Mutating a nanobody against a diguanylate cyclase

The starting design was a nanobody (VHH) of 124 residues, modelled with its CDR1 and CDR3 loops against a mostly helical surface of a diguanylate cyclase from Xanthomonadaceae. All structures and binding effects here are a prediction model's presumably reasonable guesses, not measurements.

Target sequence: MIFEQARELAMLRSLRELQDVAEARRHADESENRMRHLAEQASRDALTGVFNRHQLGTALAHEFELATRQAWPLSIAFIDLDDFKRVNDAHGHLVGDEVLRNFAQTLQRMVRTSDLVARYGGEEFLVILPNTTAEAALMVIERILAETARTPMAQLPGGPLHITFSAGLATHGGGDRQFESIEHLLQAADTTLYRSKHRGRNRVTAYDATEVPAQPTPRAH

Starting nanobody: QVQLQESGGGLVQAGGSLKLSCTASGLPYSLYSMGWFRQIARKKREFVASINSVDGSTNYLDSVKGRFIISRDDAKNTLYLQMNSLKPEDTAVYYCAANFFPRGGPFESRIDYWGQGTQVTVSS

Computed backbone of the complex, before any changes:
């Protein structure tokens, strides 16, 4: 009788210890899931799901280093949605947000897995095309430009809403210009985007080092 | 994890000098325009100085021009603010700030990261 009570107490203690281990594992799993979610929030734009500005900077630095080491071309495209303020003014910010989501989805769908899409700011995006020549990058962006023009970016009571974009393309290496730094590559793409806007929007322009540099227009908000 | 860590603050007599440092980690430092803000008690943070990531051009608050010198050392991921001829009105918490490739806008239009701040106290 006394020995059976002692064995029962030992068993209860063992069961409690197993429960404590199980609770610790559940808590650790919940903490890991929370940490993964926070890491995704830290790298992704909440509205569009593409990379945010933080991850854009990190990804671009990584891809520039790889392009240098592998001796392959690196292309980037700076993209602005045309007349996006007018969309918000006419239809409200909820429609504008839907346009941004659908445009970002179009970018993601039309690039390769190795390509990277990021939201730079409001209606501004950047596409990173590793191991991609200027000619190949131009073809990719032109296909996206055509698809964007034909794809509704929102559905309105009066019918589908369409939008266009302007882009500036710059390529490091691969028989094109060698840039001293990522900053100069970004500036070349940005200056070239200004040319697309000046030439009438709804187009992509490739950087040409032989042209007189245009001065960037101040960004409107 | 991005961190901006300021150092070099402290107590100094009017007319004196201090050099602030800001060490950055967790970001590709050369892609960021860097700058300093300050917060005088119970006021908004105010822009003090910036240095552009592309061309190294600098901008200063008018009241500190000629007294403060901003510089950066990209090899050390470090931003500096040399503060000379300090005045009691320069007393504030000084913040390091980072802005990813600000394009054609002013540095202060968008700040992606802030430091924790360092106190500078200038006694009369």
């Amino acid at each position: 009788m006394i020995f059976e009570q002692a064995r029962e107490l030992a068993m209860l203690r063992s069961l409690r210890e197993l429960q404590d281990v199980a609770e610790a594992r559940r808590h650790a799993d919940e903490s890991e899931n929370r940490m993964r979610h926070l890491a995704e929030q830290a790298s992704r734009d909440a509205l569009t799901g593409v990379f945010n500005r933080h991850q854009l900077g990190t990804a671009l630095a990584h891809e520039f280093e790889l392009a240098t080491r592998q001796a392959w071309p690196l292309s980037i495209a700076f993209i602005d949605l045309d007349d996006f303020k007018r969309v918000n003014d006419a239809h409200g910010h909820l429609v504008g947000d839907e346009v941004l989501r659908n445009f970002a989805q179009t970018l993601q769908r039309m690039v390769r897995t190795s390509d990277l899409v990021a939201r730079y700011g409001g209606e501004e995006f950047l596409v990173i095309l590793p191991n991609t020549t200027a000619e190949a990058a131009l073809m990719v962006i032109e296909r996206i430009l055509a698809e964007t023009a034909r794809t509704p970016m929102a559905q309105l009571p009066g019918g589908p809403l369409h939008i266009t974009f302007s882009a500036g393309l710059a390529t490091h290496g691969g028989g094109d210009r060698q840039f001293e730094s990522i900053e100069h590559l970004l500036q070349a793409a940005d200056t070239t985007l200004y040319r697309s806007k000046h030439r009438g929007r709804n187009r992509v322009t490739a950087y040409d080092a032989t042209e007189v540099p245009a001065q960037p227009t101040p960004r409107a908000h | 994890q991005v961190q901006l860590q300021e150092s070099g603050g402290g107590l100094v007599q009017a007319g004196g000098s201090l050099k602030l440092s800001c060490t950055a980690s967790g970001l590709p430092y050369s892609l960021y325009s860097m700058g300093w803000f300050r917060q005088i008690a119970r006021k908004k943070r105010e822009f003090v100085a910036s240095i552009n990531s592309v061309d190294g051009s600098t901008n200063y608050l008018d009241s500190v021009k000629g007294r403060f010198i901003i510089s950066r050392d990209d090899a050390k991921n470090t931003l500096y603010l040399q503060m000379n001829s300090l005045k009691p009105e320069d007393t504030a918490v000084y913040y390091c700030a980072a802005n990813f490739f600000p394009r054609g806008g002013p540095f202060e239009s968008r700040i992606d990261y802030w430091g924790q701040g360092t106190q500078v106290t200038v006694s009369s």

Numbering is sequential along each chain and follows no antibody scheme. In CDR1, Pro28 and Leu31 rested on target helices, and Ser30 hydrogen-bonded to target Glu183. In CDR3, Phe100 and Phe101 lay against target Tyr120, Arg103 reached an acidic cluster, and Tyr113 hydrogen-bonded to target His54. The binder's Asn99, Arg110 and Asp112 gathered around target Arg53. Each round mutated the best design so far, the incumbent, and was judged against it.

Round 1 tried Y29F, removing the hydroxyl from a CDR1 tyrosine that had no lasting contact with the target. Computed binding was essentially unchanged, and the starting design remained the incumbent. Phe29 also stayed clear of the target, so the hydroxyl probably mattered little to the interface.

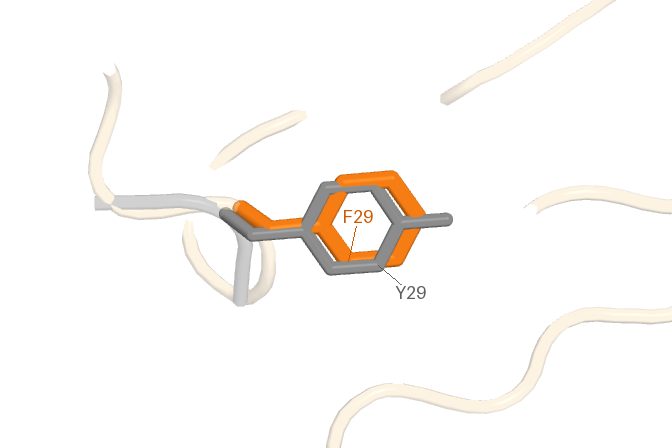
Y29F, with the old side chain gray and the new one orange; target residues are blue in close-ups, but none is near enough to appear here. These views use one predicted model apiece and draw its polar contacts as dashes; only those that persist from model to model count as bonds in the text.

Round 2 combined Y29F with G105T in CDR3, where the glycine likewise had no regular target partner. The pair was disfavored by the calculation and dropped. Neither new side chain engaged the target, and the backbone hydrogen bond from binder Phe100 to target Arg53 disappeared. Comparison with round 1 implicates Thr105, at least alongside Phe29, though the lost bond need not have been the cause.

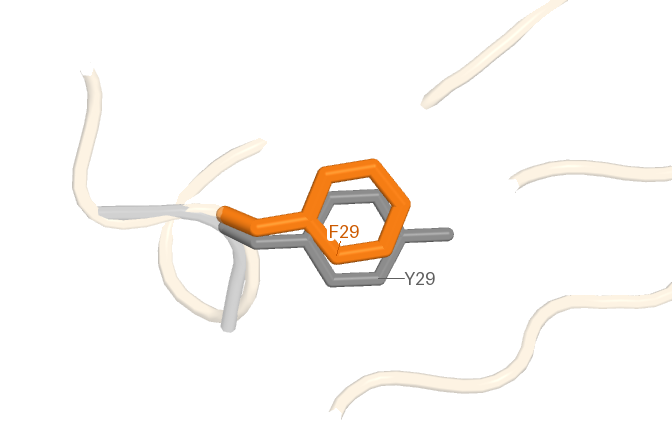
The Y29F site in round 2, with no target residue close enough to draw.

Round 3 made S53R in CDR2, where binder Ser53 only grazed target Glu183. Computed binding went down sharply, and the mutation was discarded. The variant could not be placed on the target with confidence. An arginine near a glutamate looks attractive, but this position may lack room for so long a side chain.

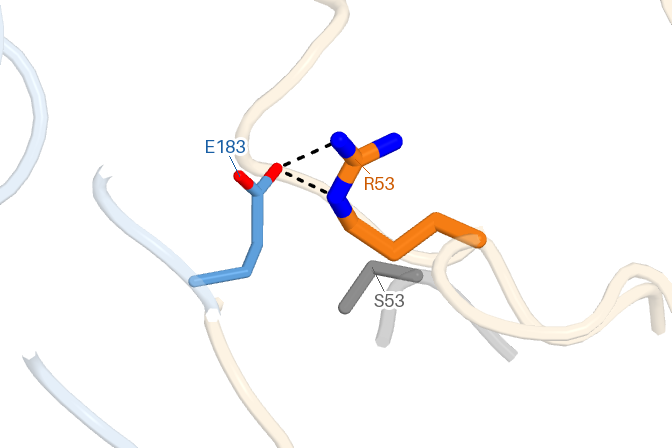
The binder's S53R mutation beside target Glu183.

Round 4 paired Y32R with R103L. Binder Tyr32 brushed target Arg53 and His54. Binder Arg103 lay against target Phe78 and Tyr120 and formed salt bridges with Asp80, Glu124 and Asp190, although the target's like-charged Arg219 was nearby. The variant was predicted to bind far more weakly, and the incumbent stood. No reliable pose emerged. Leucine cannot pair with carboxylates, and Arg32 would bring positive charge near target Arg53, so either mutation could have been responsible.

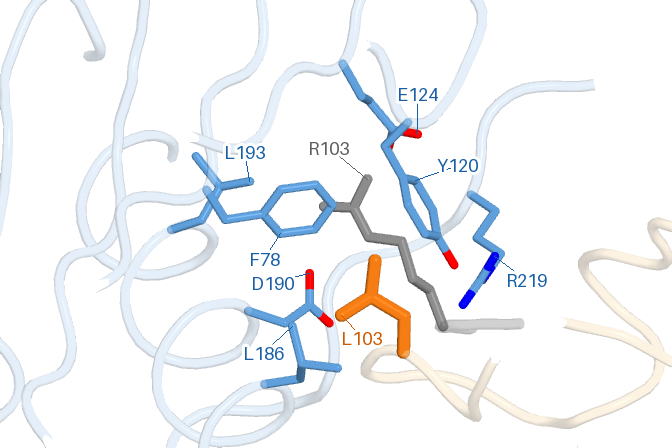
R103L among target Phe78, Tyr120, Glu124, Leu186, Asp190, Leu193 and Arg219.

Round 5 introduced F100R and D112H. Besides its backbone hydrogen bond, binder Phe100 packed against target Arg53, Leu56, Gly57 and Tyr120, while binder Asp112 formed a salt bridge with that same arginine. The calculation strongly disfavored the pair, which was set aside. Its placement was uncertain, but replacing an aromatic ring with a cation and removing an acid plausibly made the loop a poor partner for target Arg53.

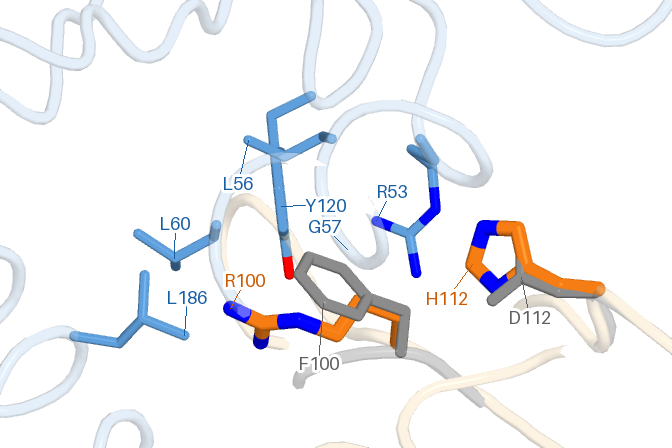
F100R and D112H laid onto the earlier design's pose, with target Arg53, Leu56, Gly57, Leu60 and Tyr120.

Round 6 tested S53T with G105T. Binder Ser53 had only its glancing contact with target Glu183, and Gly105 had no steady one. Computed binding went up greatly, and this variant became the incumbent, carrying both mutations forward. Thr53 still only skimmed Glu183, and Thr105 found no partner. Elsewhere, binder Arg110 gained a hydrogen bond to target Tyr120, while the Phe100 backbone bond to target Arg53 was again lost, showing that it was dispensable in the model. The mutated residues' contacts do not explain the gain. Branched threonines may have altered the loop shapes, but neither can be credited alone.

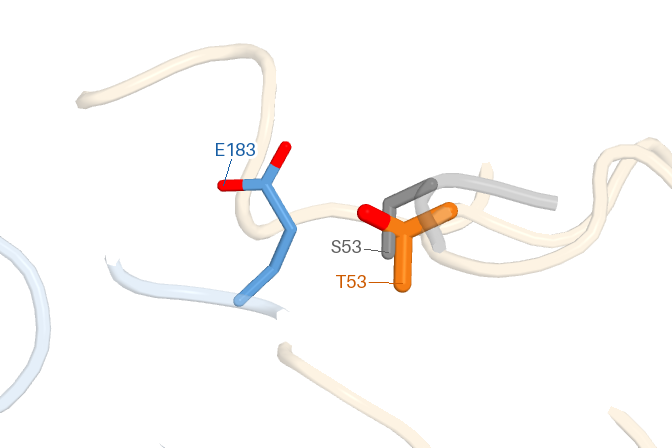
The binder's S53T mutation beside target Glu183.

Round 7 made Y32F and F101D. In the incumbent, Tyr32 lightly touched target His54, whereas Phe101 nestled against target Phe78, Leu186 and Gln187 and hydrogen-bonded through its backbone to Tyr120. The variant was predicted to bind much more weakly and was not kept. It yielded no trustworthy pose. A short, charged aspartate would probably be costly on that largely nonpolar patch, although Y32F was not tested separately.

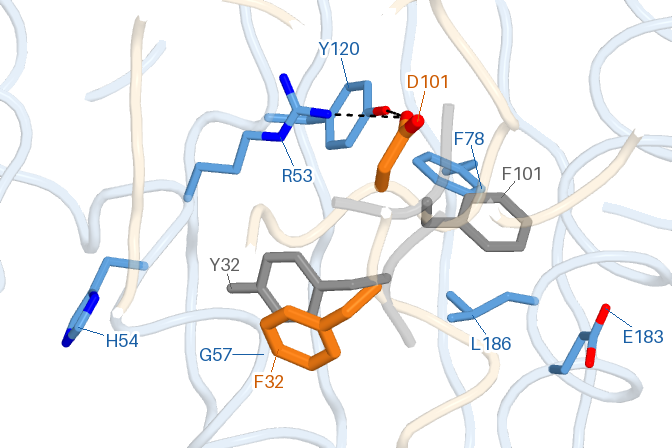
F101D and Y32F with target Arg53, His54, Gly57, Phe78, Tyr120, Glu183 and Leu186.

Round 8 brought together V54N and F100W. Binder Val54 leaned on target Glu183, and Phe100 sat among target Arg53, Leu56, Gly57 and Tyr120. Computed binding fell steeply, leaving the incumbent in place. The model gave no dependable arrangement of the complex. Tryptophan may have been too large for the phenylalanine's space, or polar asparagine may have packed less well than valine.

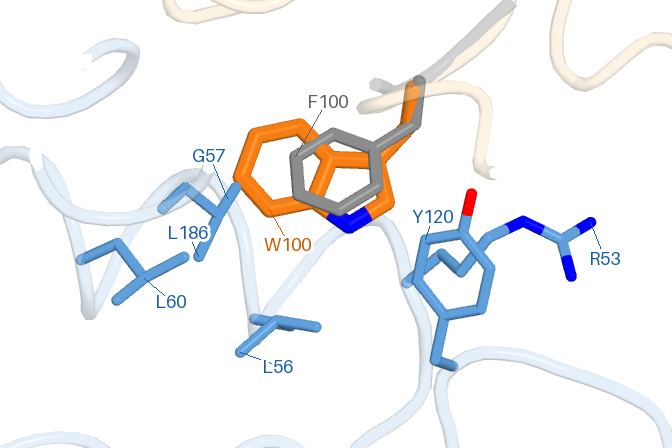
F100W laid onto the earlier design's pose, amid target Arg53, Leu56, Gly57, Leu60, Tyr120 and Leu186.

Round 9 tried R103I alone. Binder Arg103 still had its aromatic neighbors and its salt bridges to target Asp80, Glu124 and Asp190. It also made a backbone hydrogen bond with target Tyr120 and lay near Lys197 and Arg219. The mutation was heavily disfavored by the calculation and rejected. Although no convincing pose remained, the loss could be assigned to one position. Pairing with the acidic cluster apparently outweighed any repulsion from nearby cations, and a hydrophobic side chain could not substitute, consistent with round 4.

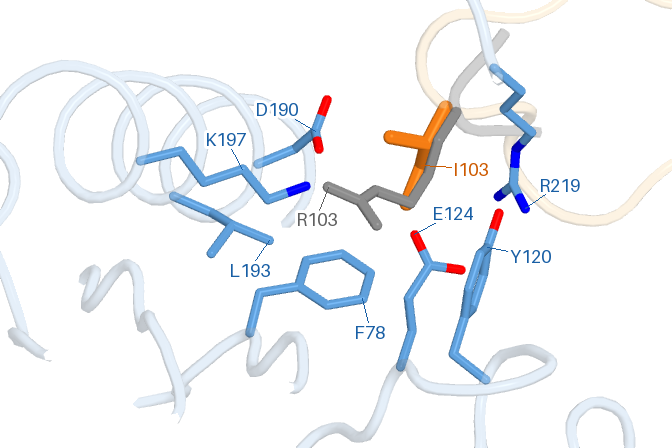
R103I with target Phe78, Tyr120, Glu124, Asp190, Leu193, Lys197 and Arg219.

Round 10 changed CDR1 with S30N and Y32D. Ser30 hydrogen-bonded to target Glu183, and Tyr32 just reached target His54. The design was predicted to bind far more weakly, so neither mutation was retained. Its contacts could not be read reliably. Asparagine may have missed the serine's hydrogen-bond geometry, or losing the ring at position 32 may have unsettled the loop.

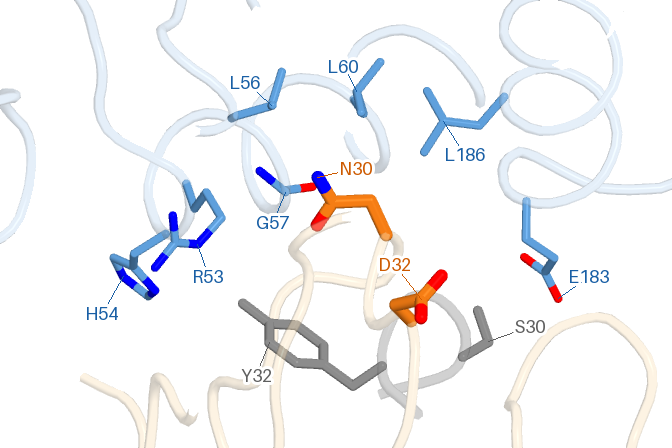
S30N and Y32D laid onto the earlier design's pose, near target Arg53, His54, Gly57 and Glu183.

Round 11 combined S30T with L31G. Next to Ser30 and its bond to target Glu183, binder Leu31 packed against target Gly57, Ile182 and Glu183. Computed binding went down by a wide margin, and the incumbent stayed. The pose was again unresolved. Glycine removes a side chain that spanned neighboring helices and also loosens the backbone, which offers a plausible explanation, though threonine's extra methyl group could have contributed.

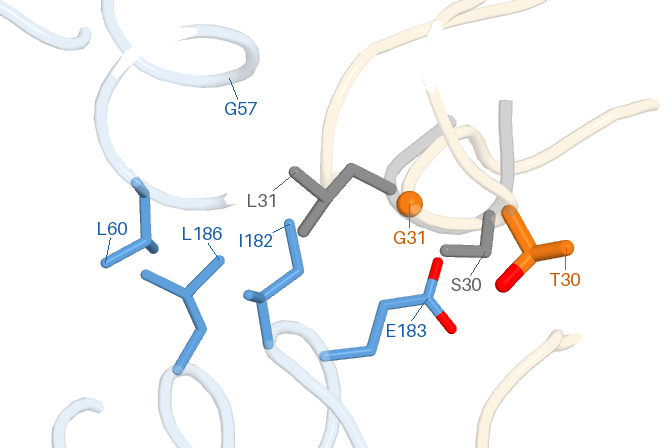
L31G and S30T with target Gly57, Leu60, Ile182, Glu183 and Leu186.

Round 12 tested F101L and G104H. Binder Phe101 covered target Phe78, Leu186 and Gln187, while Gly104 had no persistent target contact. The pair was strongly disfavored by the calculation and abandoned. The nanobody could not be positioned with any certainty. Leucine may not have reproduced the ring's broad packing, or the loop may have needed glycine's backbone freedom at position 104.

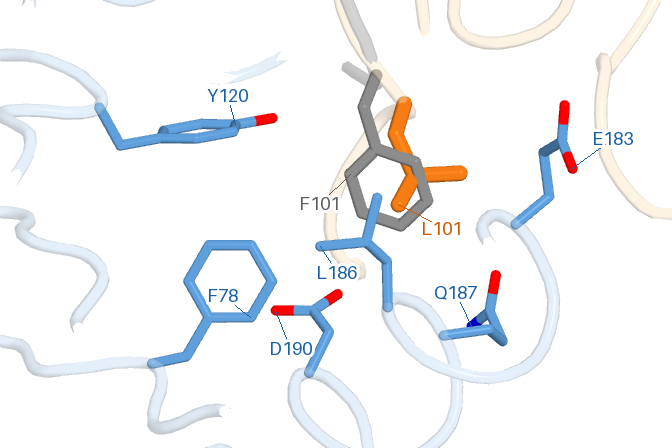
F101L with target Phe78, Tyr120, Glu183, Leu186, Gln187 and Asp190.

Round 13 made P28V in CDR1, where the proline rested against target Gly57 and Ala61. The variant was predicted to bind more tightly and became the incumbent. Val28 kept the contact with Ala61 but not with Gly57, so added contacts do not explain the gain. Valine may have suited the small nonpolar alanine while freeing the backbone from proline's constraint.

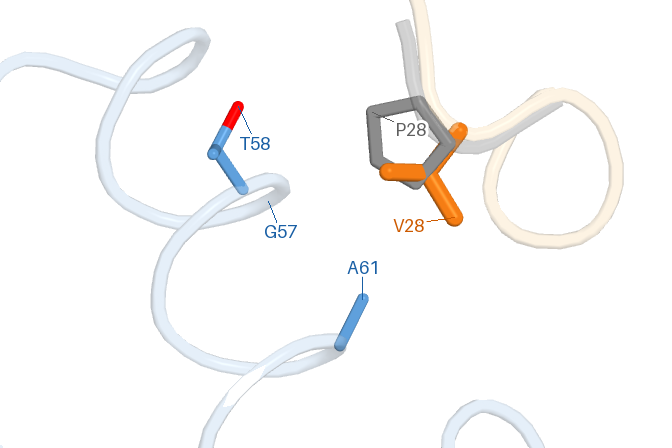
P28V beside target Gly57, Thr58 and Ala61.

Round 14 paired V54P with S109Q. Binder Val54 now lay against target Glu183 and Gln187, and Ser109 in CDR3 had no stable target partner. Computed binding went up, and both mutations were kept. Pro54 preserved the valine's contacts and also reached target His184, while Gln109 remained unengaged. Proline may have stiffened CDR2 and fitted it to the helix, but its contribution was not separated from that of glutamine.

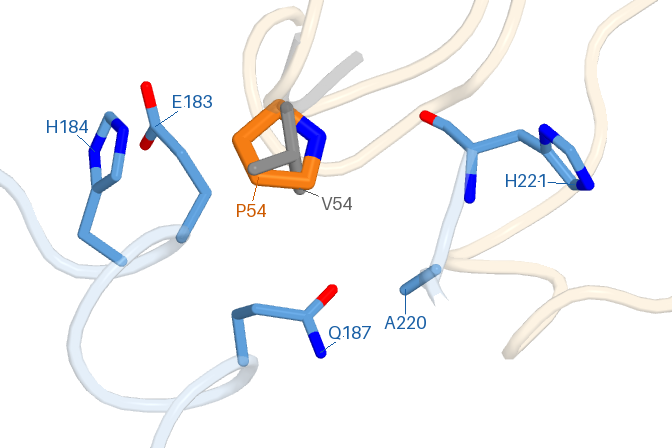
V54P with target Glu183, His184, Gln187, Ala220 and His221.

That variant was the best design overall, carrying P28V, S53T, V54P, G105T and S109Q. It was predicted to bind far more tightly than the starting nanobody, and its interface was modelled with confidence.

Final nanobody: QVQLQESGGGLVQAGGSLKLSCTASGLVYSLYSMGWFRQIARKKREFVASINTPDGSTNYLDSVKGRFIISRDDAKNTLYLQMNSLKPEDTAVYYCAANFFPRGTPFEQRIDYWGQGTQVTVSS

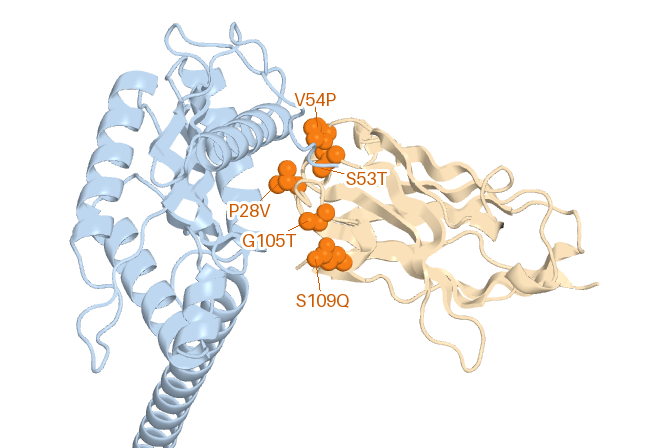
The whole final complex, with the target pale blue, the binder pale orange and the side chains that differ from the start as orange spheres.

For this target, the predictions favored a CDR3 with Arg103 facing the target's Asp80, Glu124 and Asp190, the preference most directly supported by a single mutation. They also favored keeping phenylalanines at binder positions 100 and 101, the first against target Leu56, Gly57 and Tyr120, the second against Phe78 and Leu186. In CDR1, Ser30 supplied a small hydrogen-bonding group for target Glu183, and Leu31 supplied nonpolar bulk between helices. Binder Asp112 offered an acid to target Arg53. Evidence for these other positions came from paired mutations and is less certain. Binder Arg110 and Tyr113 hydrogen-bonded to target Tyr120 and His54, respectively, but were never varied.

Around that core, the predictions favored mostly compact, uncharged binder residues: valine at 28, threonines at 53 and 105 together, and proline at 54 accompanied by glutamine at 109. They argued against a hydrophobic replacement for Arg103 or an arginine at binder position 53 and, more tentatively, against charging or resizing either phenylalanine or stripping away the side chain of Leu31.